The target is a glutaredoxin, a member of a family of small thiol-disulfide redox proteins. Its binding site here combines a cysteine-bearing loop, a neighboring serine-rich loop and the faces of two helices.

Target sequence: MEKITGRNAGEIKLYALSTCGWCRLTRQLLAELGVAYEFEYVDLLTGDERAKALKALAALNPSSSFPTMVIRGNKVIIGYKEAEIREVLKA

Starting design, a 67-residue minibinder with three helices: GDDEDFDIPAQARAFAAFVLEELEERRPKSRGRVERLIRLARRAKTMRTYSRYHREIIRILIRIILQ

Predicted complex (target, then binder):
């Protein structure tokens, strides 16, 4: 995953697609909040790496939709949930 | 909005290329349905409309990839 620097609000992982508008808005919100996070553009992966990422996503989110964010290893936020994201990650 | 422009035509073109490559490799029976949805996504005038078709296409494609 690609790492974005910022304040440490715990481990944050974002599964995204480079062509997804809601994924772009989610990244804008994370940038606004200034938090460190990792993300993957699954559509830019190839071969086994893409398949592994999709399997990991399916285990976290049975609908396999984008974006899907995992916070501190246990909180899963599906979709662009601005209010929930702000609440969970506020300073 | 003001904060960042989402260039729907450019993103739809990139998305179509990704999707069509997967369809050609996998040759699923649902190819026709997906191609119709791509055309709808490319005609979208708002990010909300584009995202609706994008999500439906991805839902179908992921089942194909993971099956």
């Amino acid at each position: 995953m690609e790492k974005i620097t910022g304040r440490n609000a715990g481990e944050i992982k974002l599964y995204a697609l480079s062509t997804c508008g809601w994924c772009r808005l989610t990244r804008q919100l994370l940038a606004e909040l200034g938090v460190a996070y990792e993300f993957e553009y699954v559509d830019l992966l190839t071969g086994d790496e893409r398949a592994k990422a999709l399997k990991a996503l399916a285990a976290l989110n049975p609908s396999s939709s984008f974006p899907t964010m995992v916070i501190r290893g246990n909180k899963v936020i599906i979709g662009y949930k601005e209010a929930e994201i702000r609440e969970v990650l506020k300073a | 909005g003001d904060d960042e422009d989402f260039d729907i035509p450019a993103q739809a073109r990139a998305f179509a290329a990704f999707v069509l490559e997967e369809l050609e490799e996998r040759r699923p029976k649902s190819r026709g349905r997906v191609e119709r949805l791509i055309r709808l996504a490319r005609r979208a005038k708002t990010m909300r409309t584009y995202s609706r078709y994008h999500r439906e296409i991805i839902r179908i494609l992921i089942r194909i990839i993971l099956q």

On the target, Leu17, Thr19 and Cys20 lie in the first loop, and Ser64, Ser65 and Phe66 in the other. One helix presents Gly21, Trp22, Arg24 and Leu25, while the other presents Arg50, Leu54 and Lys55. Each variant is compared with its parent, the best design so far. All structures and binding effects are computational estimates that only experiments could confirm.

The first mutation, M47E, is predicted to diminish binding. In the parent, Met47 of binder helix 3 rests against the target's Gly21, Trp22 and Leu25; with glutamate, the binder cannot be placed reliably. A charged group is probably a poor partner for this nonpolar patch.

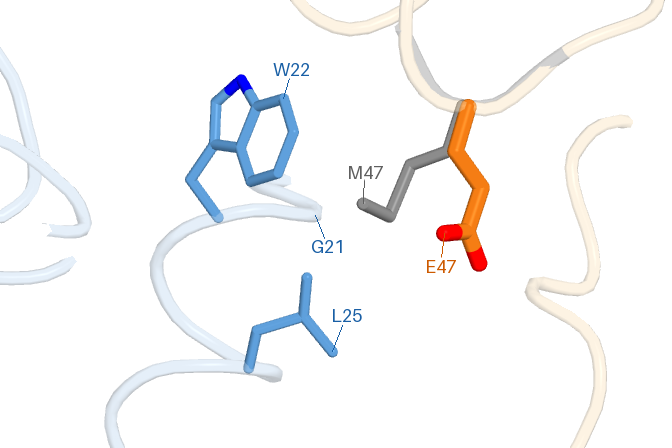
M47E overlaid on the parent's pose near target Gly21, Trp22 and Leu25, with the old side chain gray, the new one orange and target residues blue. In every panel, a dashed line is a polar contact in that particular model; the text goes by what most predictions agree on, which may be fewer bonds.

A14V, in helix 1, also underperforms in silico. The binder's alanine only grazes target Thr19, and the valine variant has no dependable docked structure. Valine's branching next to the backbone may suit the helix less well, although the contacts do not establish a cause.

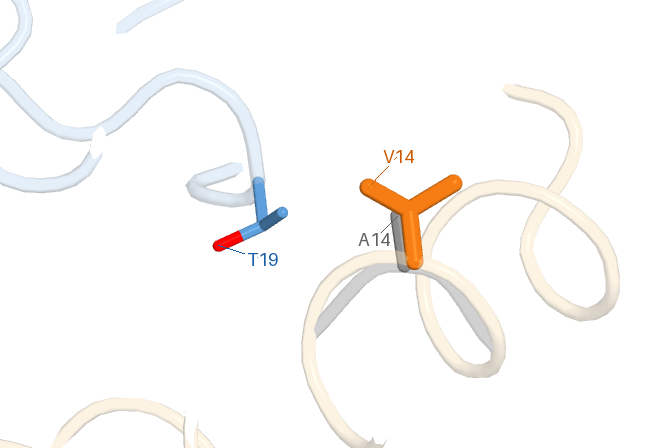
A14V overlaid on the parent's pose beside target Thr19.

H54Q outperforms the parent by a wide margin in silico and is carried forward. In helix 3, histidine and glutamine both touch target Leu17 and Cys20 and hydrogen-bond to Thr19, including its backbone. Elsewhere, binder Asp5 gains a backbone hydrogen bond with target Arg24, binder Gln11 meets Thr19 and binder Glu22 settles against Arg50, while binder Ile62 leaves Phe66. The flexible amide may satisfy the same loop while letting the rest of the binder seat better.

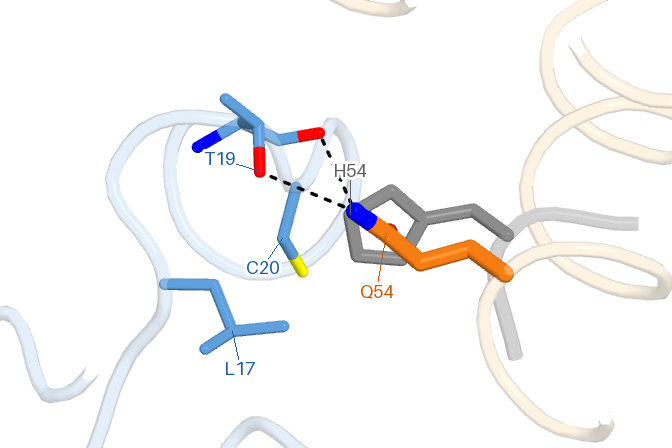
H54Q with target Leu17, Thr19 and Cys20.

Together, E4D, I58R and R59Q are predicted to diminish binding sharply. The parent's Glu4 and Arg59 only brush target Arg24 and Ser63, respectively, whereas its Ile58 lies against target Leu17 and Phe66. No reliable complex emerges for the variant. A charge at that hydrophobic contact is the likeliest cause, but the three mutations are not separated.

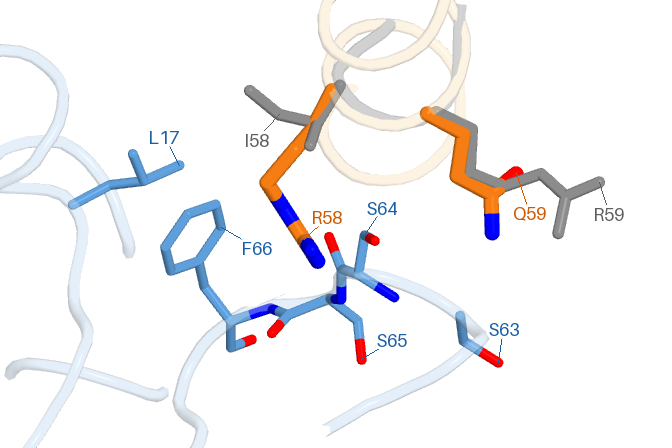
I58R and R59Q overlaid on the parent's pose near target Leu17, Ser63 and Phe66.

E22D underperforms markedly in silico. Glu22, in binder helix 1, both lies along target Arg50 and forms a salt bridge with it. Aspartate, one methylene shorter, keeps only the salt bridge. Binder Asp5 and Leu66 also lose their respective contacts with target Arg24 and Leu54, although binder Ile65 gains one with Lys55. Reach appears to matter even when charge is preserved.

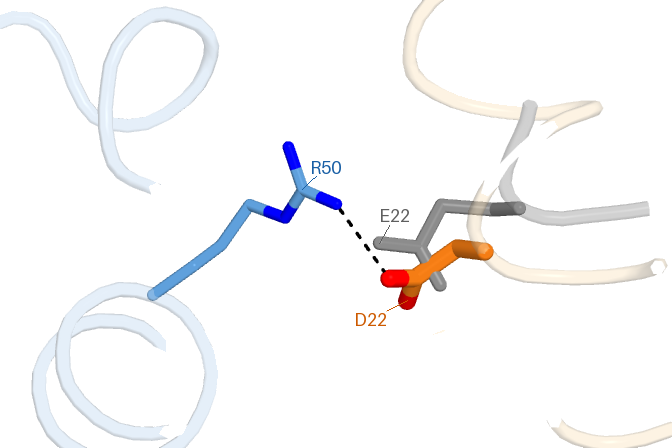
E22D beside target Arg50.

Near the end of helix 3, L66E is predicted to diminish binding greatly. Leucine contacts target Leu54 and Lys55. Glutamate keeps the lysine contact and adds a salt bridge to it, but loses Leu54, and the binder docks differently. The new ion pair apparently cannot make up for the hydrophobic contact and the original orientation.

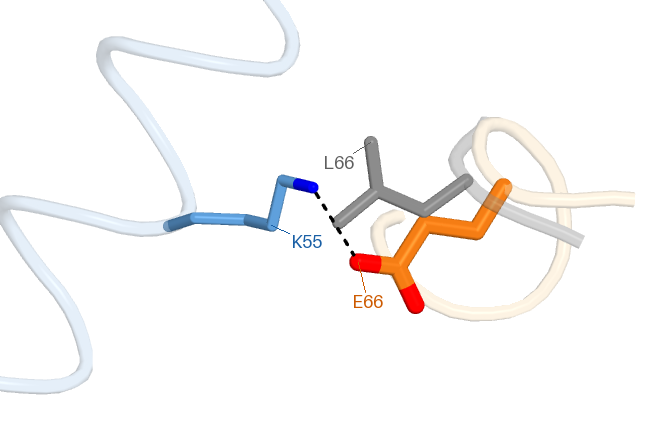
L66E beside target Lys55, with the parent overlaid on the variant's pose.

I58V leaves predicted binding about level, so the parent keeps isoleucine. The smaller valine still reaches target Phe66 but no longer Leu17. This position seems to tolerate a little trimming when the side chain stays hydrophobic.

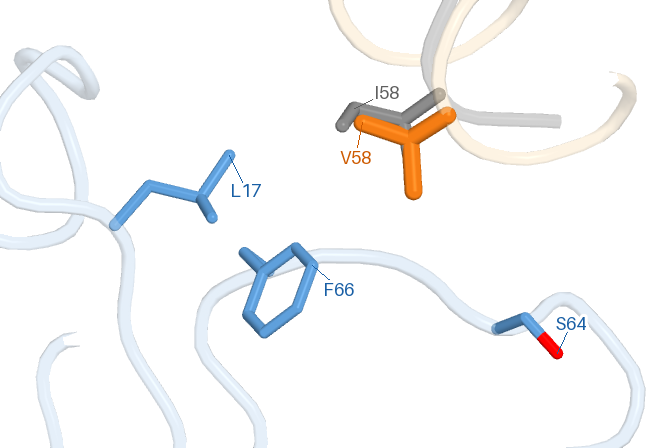
I58V with target Leu17, Ser64 and Phe66.

The variant combining M47S, R59H and I62T underperforms severely in silico. In the parent, Met47 covers target Gly21, Trp22 and Leu25, Ile62 meets target Leu54 and Ser64, and Arg59 hardly reaches Ser63. The variant finds no well-defined placement. Making two hydrophobic contact residues smaller and more polar is a plausible cause, though no single mutation can be blamed.

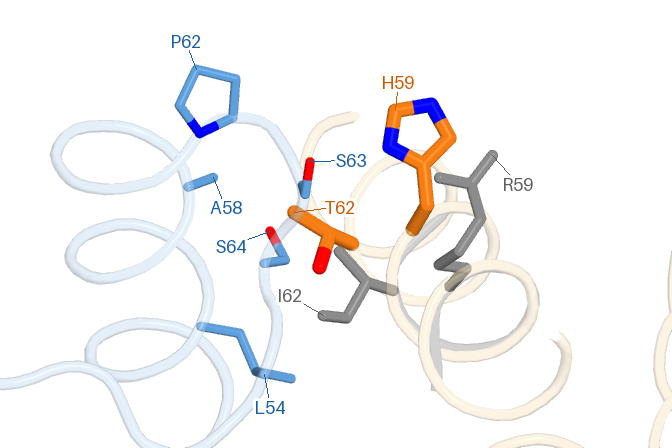
I62T and R59H near target Leu54, Ser63 and Ser64.

Q11N is predicted to boost binding, and this variant becomes the parent. Both glutamine and the shorter asparagine sit against target Thr19 from helix 1. The contacts are unchanged and do not explain the gain.

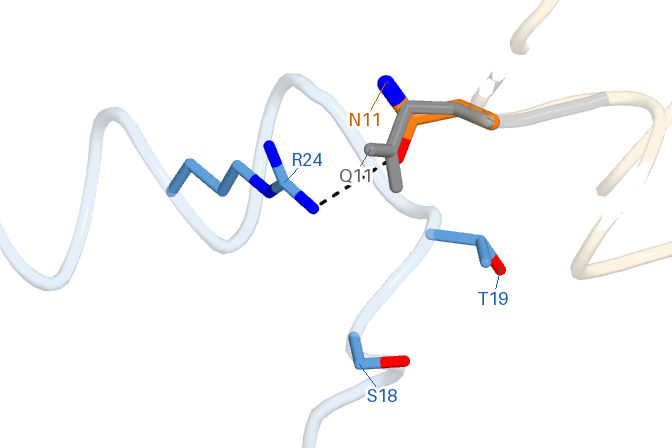
Q11N with target Ser18, Thr19 and Arg24.

One helical turn along, F15Q underperforms the new parent by a large margin in silico. The binder's phenylalanine leans on target Thr19, whereas glutamine merely skims Leu17. The binder shifts, separating its Phe6 from target Cys20, its Gln54 from Leu17, and its Glu22 from close packing with Arg50. The aromatic ring probably helps position the wider interface.

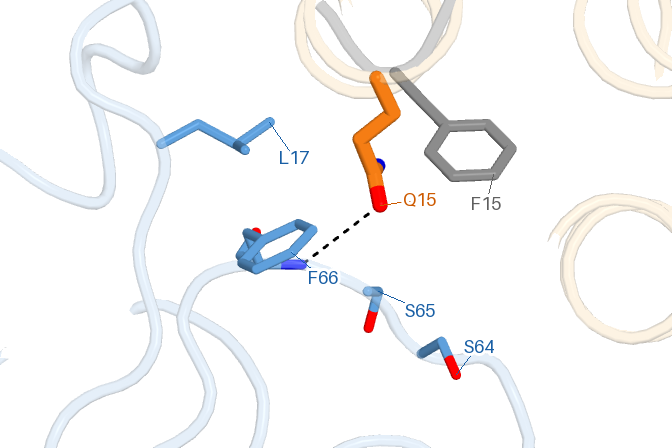
F15Q near target Leu17, Ser64, Ser65 and Phe66, with the parent overlaid on the variant's pose.

With Q54A, predicted binding is greatly diminished. Alanine cannot supply the glutamine side chain's hydrogen bonds to target Thr19 and offers less surface to Leu17 and Cys20, and the modelled docking becomes uncertain. Histidine and glutamine both support a defined complex, which suggests that this position needs length and hydrogen bonding.

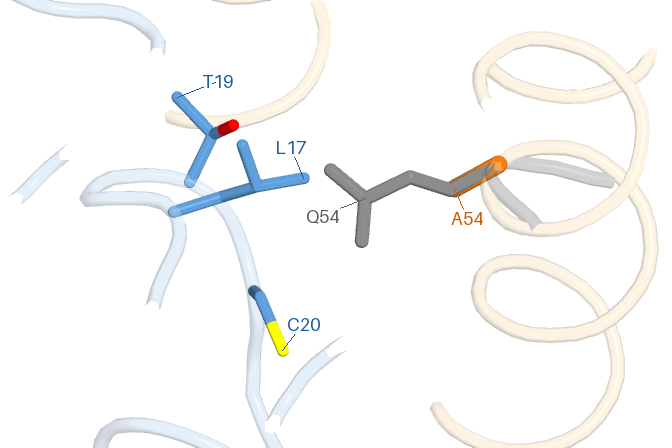
Q54A overlaid on the parent's pose near target Leu17, Thr19 and Cys20.

The combination of I8V, A14R and I62V outperforms the parent in silico, and all three are kept. Binder position 8 has no persistent target contact before or after. Arg14 rests against target Thr19, which alanine only grazed. Val62 retains target Ser64 but gives up Leu54, and binder Arg55 loses its contact with target Ser65. Fuller coverage of Thr19 may outweigh these losses, but the credit belongs to the set.

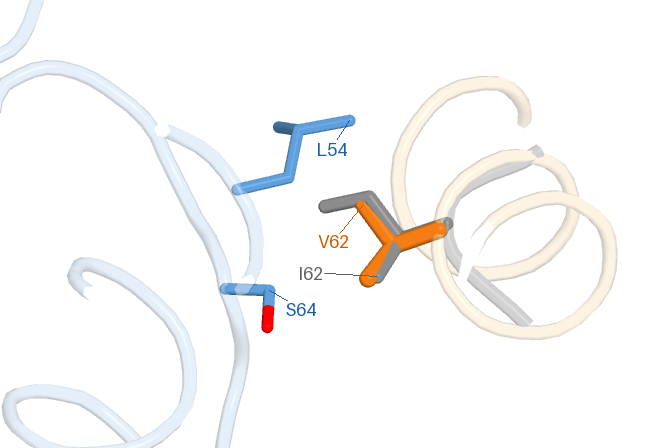
I62V with target Leu54 and Ser64.

R14F is predicted to diminish binding steeply. Where arginine meets target Thr19, phenylalanine instead contacts target Leu17, Val42, Asp43, Leu54 and Phe66 in a different binding arrangement. The ring may draw the binder toward another hydrophobic surface at the expense of the existing fit. One well-surrounded side chain does not guarantee a better interface.

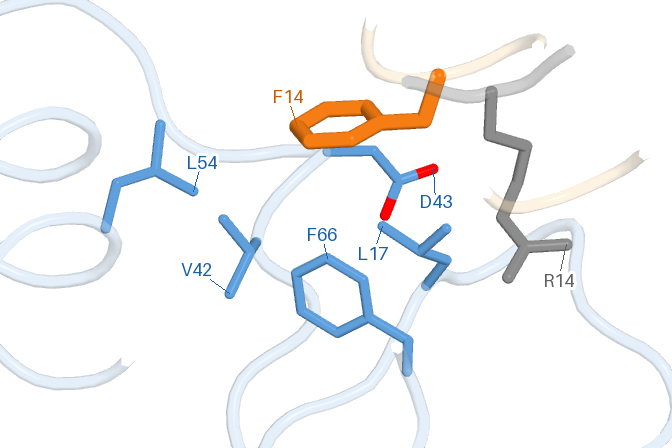
R14F among target Leu17, Val42, Asp43, Leu54 and Phe66, with the parent overlaid on the variant's pose.

A variant carrying M47N, Y50N and R59Q underperforms heavily in silico. The parent's Met47 touches target Gly21 and Trp22, its Tyr50 hydrogen-bonds to the Thr19 backbone, and its Arg59 has no lasting target partner. The variant yields no trustworthy complex. Asparagine is probably too polar to replace methionine and too short to replace tyrosine, though these effects are not isolated.

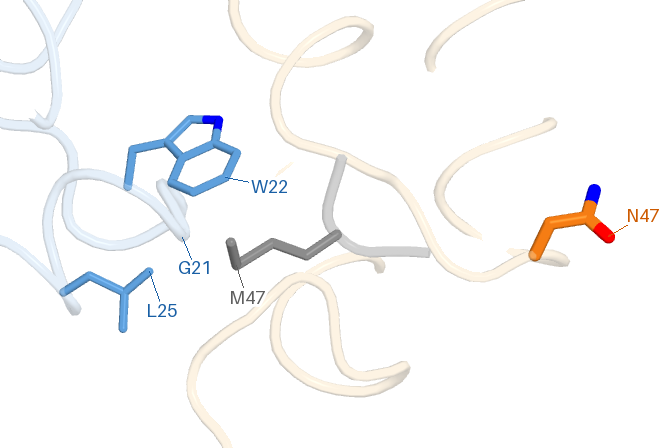
M47N overlaid on the parent's pose near target Gly21, Trp22 and Leu25.

In helix 1, F18Y is predicted to diminish binding. Either ring lies against target Asp43 and Arg50, so the contacts leave the loss unexplained. The added hydroxyl might shed water without finding a compensating partner.

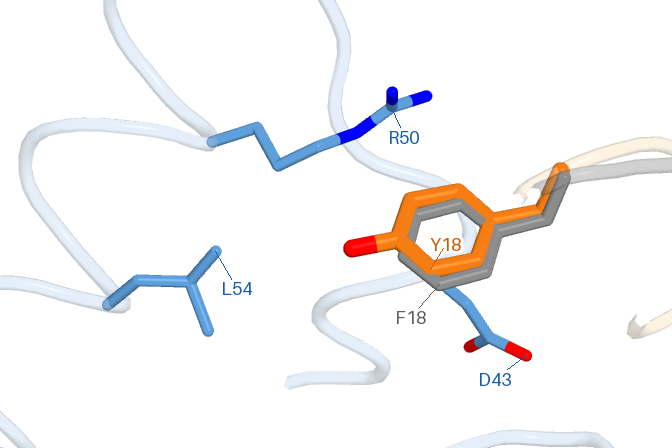
F18Y with target Asp43, Arg50 and Leu54.

R33E performs on a par with the parent in silico and is not retained. Neither side chain at this helix 2 position keeps contact with the target, which probably explains why reversing the charge matters so little.

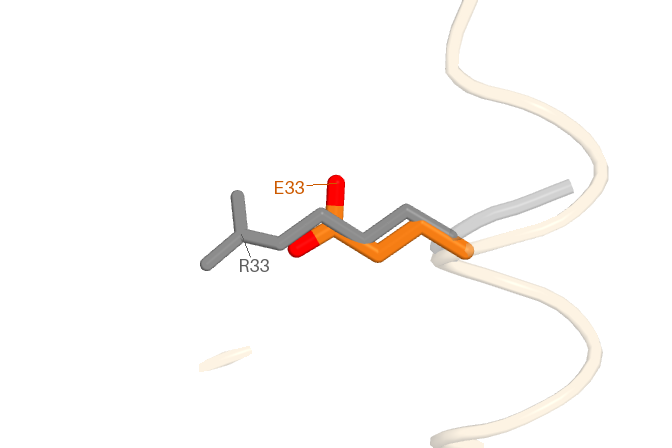
R33E, with no target residue near enough to draw.

Predicted binding is also essentially unchanged by D2M, and the parent stands. In the binder's N-terminal loop, aspartate lightly touches target Trp22, while methionine lies against Leu25. A hydrophobic contact from a potentially mobile end may be worth little.

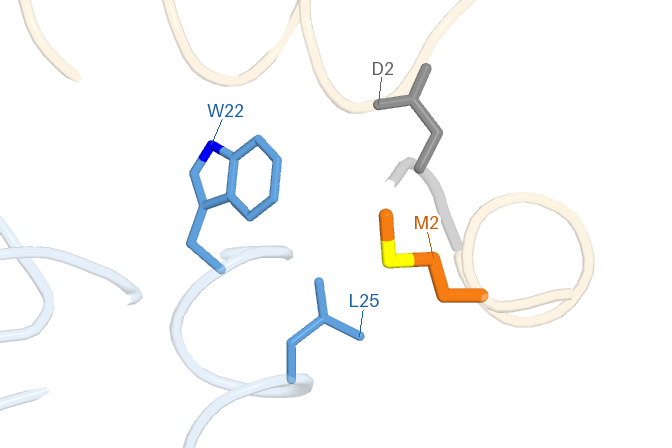
D2M near target Trp22 and Leu25, with the parent overlaid on the variant's pose.

D3E, R14L and R48F together underperform drastically in silico. The parent's Asp3 forms a salt bridge with target Arg24 and touches Leu25, while its Arg14 and Arg48 meet target Thr19 and Trp22, respectively. The variant cannot be docked with confidence. Leucine fits the poor showing of valine and phenylalanine at position 14, but either companion mutation could be responsible.

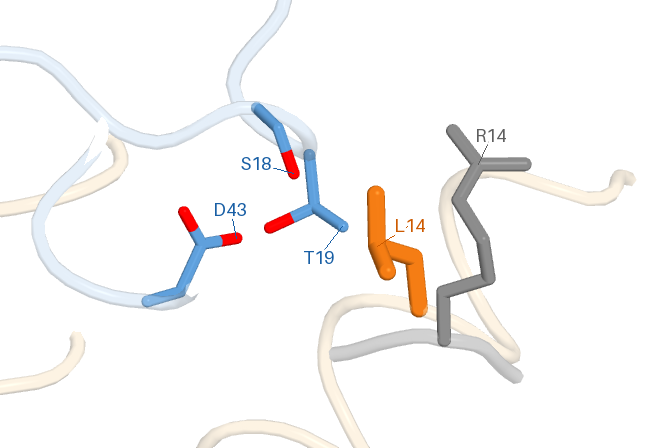
R14L overlaid on the parent's pose near target Ser18, Thr19 and Asp43.

The best design overall carries I8V, Q11N, A14R, H54Q and I62V. It far outperforms the starting design in silico, and its interface is predicted with confidence.

Final sequence: GDDEDFDVPANARRFAAFVLEELEERRPKSRGRVERLIRLARRAKTMRTYSRYQREIIRILVRIILQ

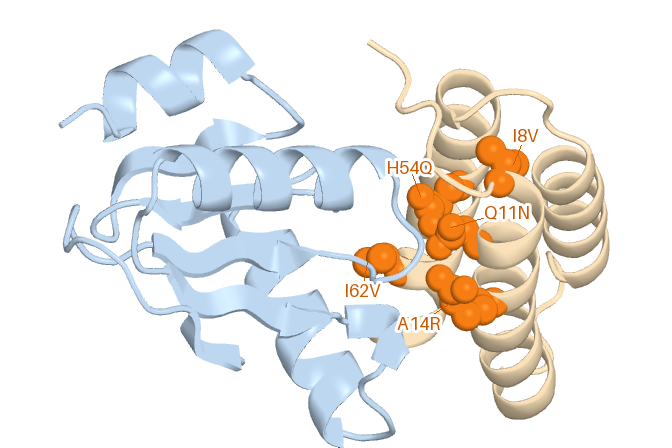
The final complex, with the target pale blue, the binder pale orange and the side chains that differ from the start as orange spheres.

The predictions favor a binder that surrounds target Thr19 with both hydrogen bonds and close packing. Glutamine is the best residue tried at binder position 54, and Tyr50 joins it in bonding to the target backbone. From helix 1, the same threonine is covered by aromatic Phe15, the short amide of Asn11, and Arg14, whose benefit is seen only in combination.

Around this center, the favored binder keeps nonpolar Met47 against target Trp22, Phe18 against Asp43 and Arg50, and the full reach of Glu22 for Arg50. Helix 3 supplies aliphatic side chains: isoleucine or valine at 58 for target Phe66, valine or isoleucine at 62 for Ser64, and Ile65 and Leu66 for Leu54. The predictions disfavor charged or polar replacements at binder positions 15, 47 and 66, shorter side chains at 22 and 54, a hydroxyl at 18, and hydrophobic residues larger than alanine at 14.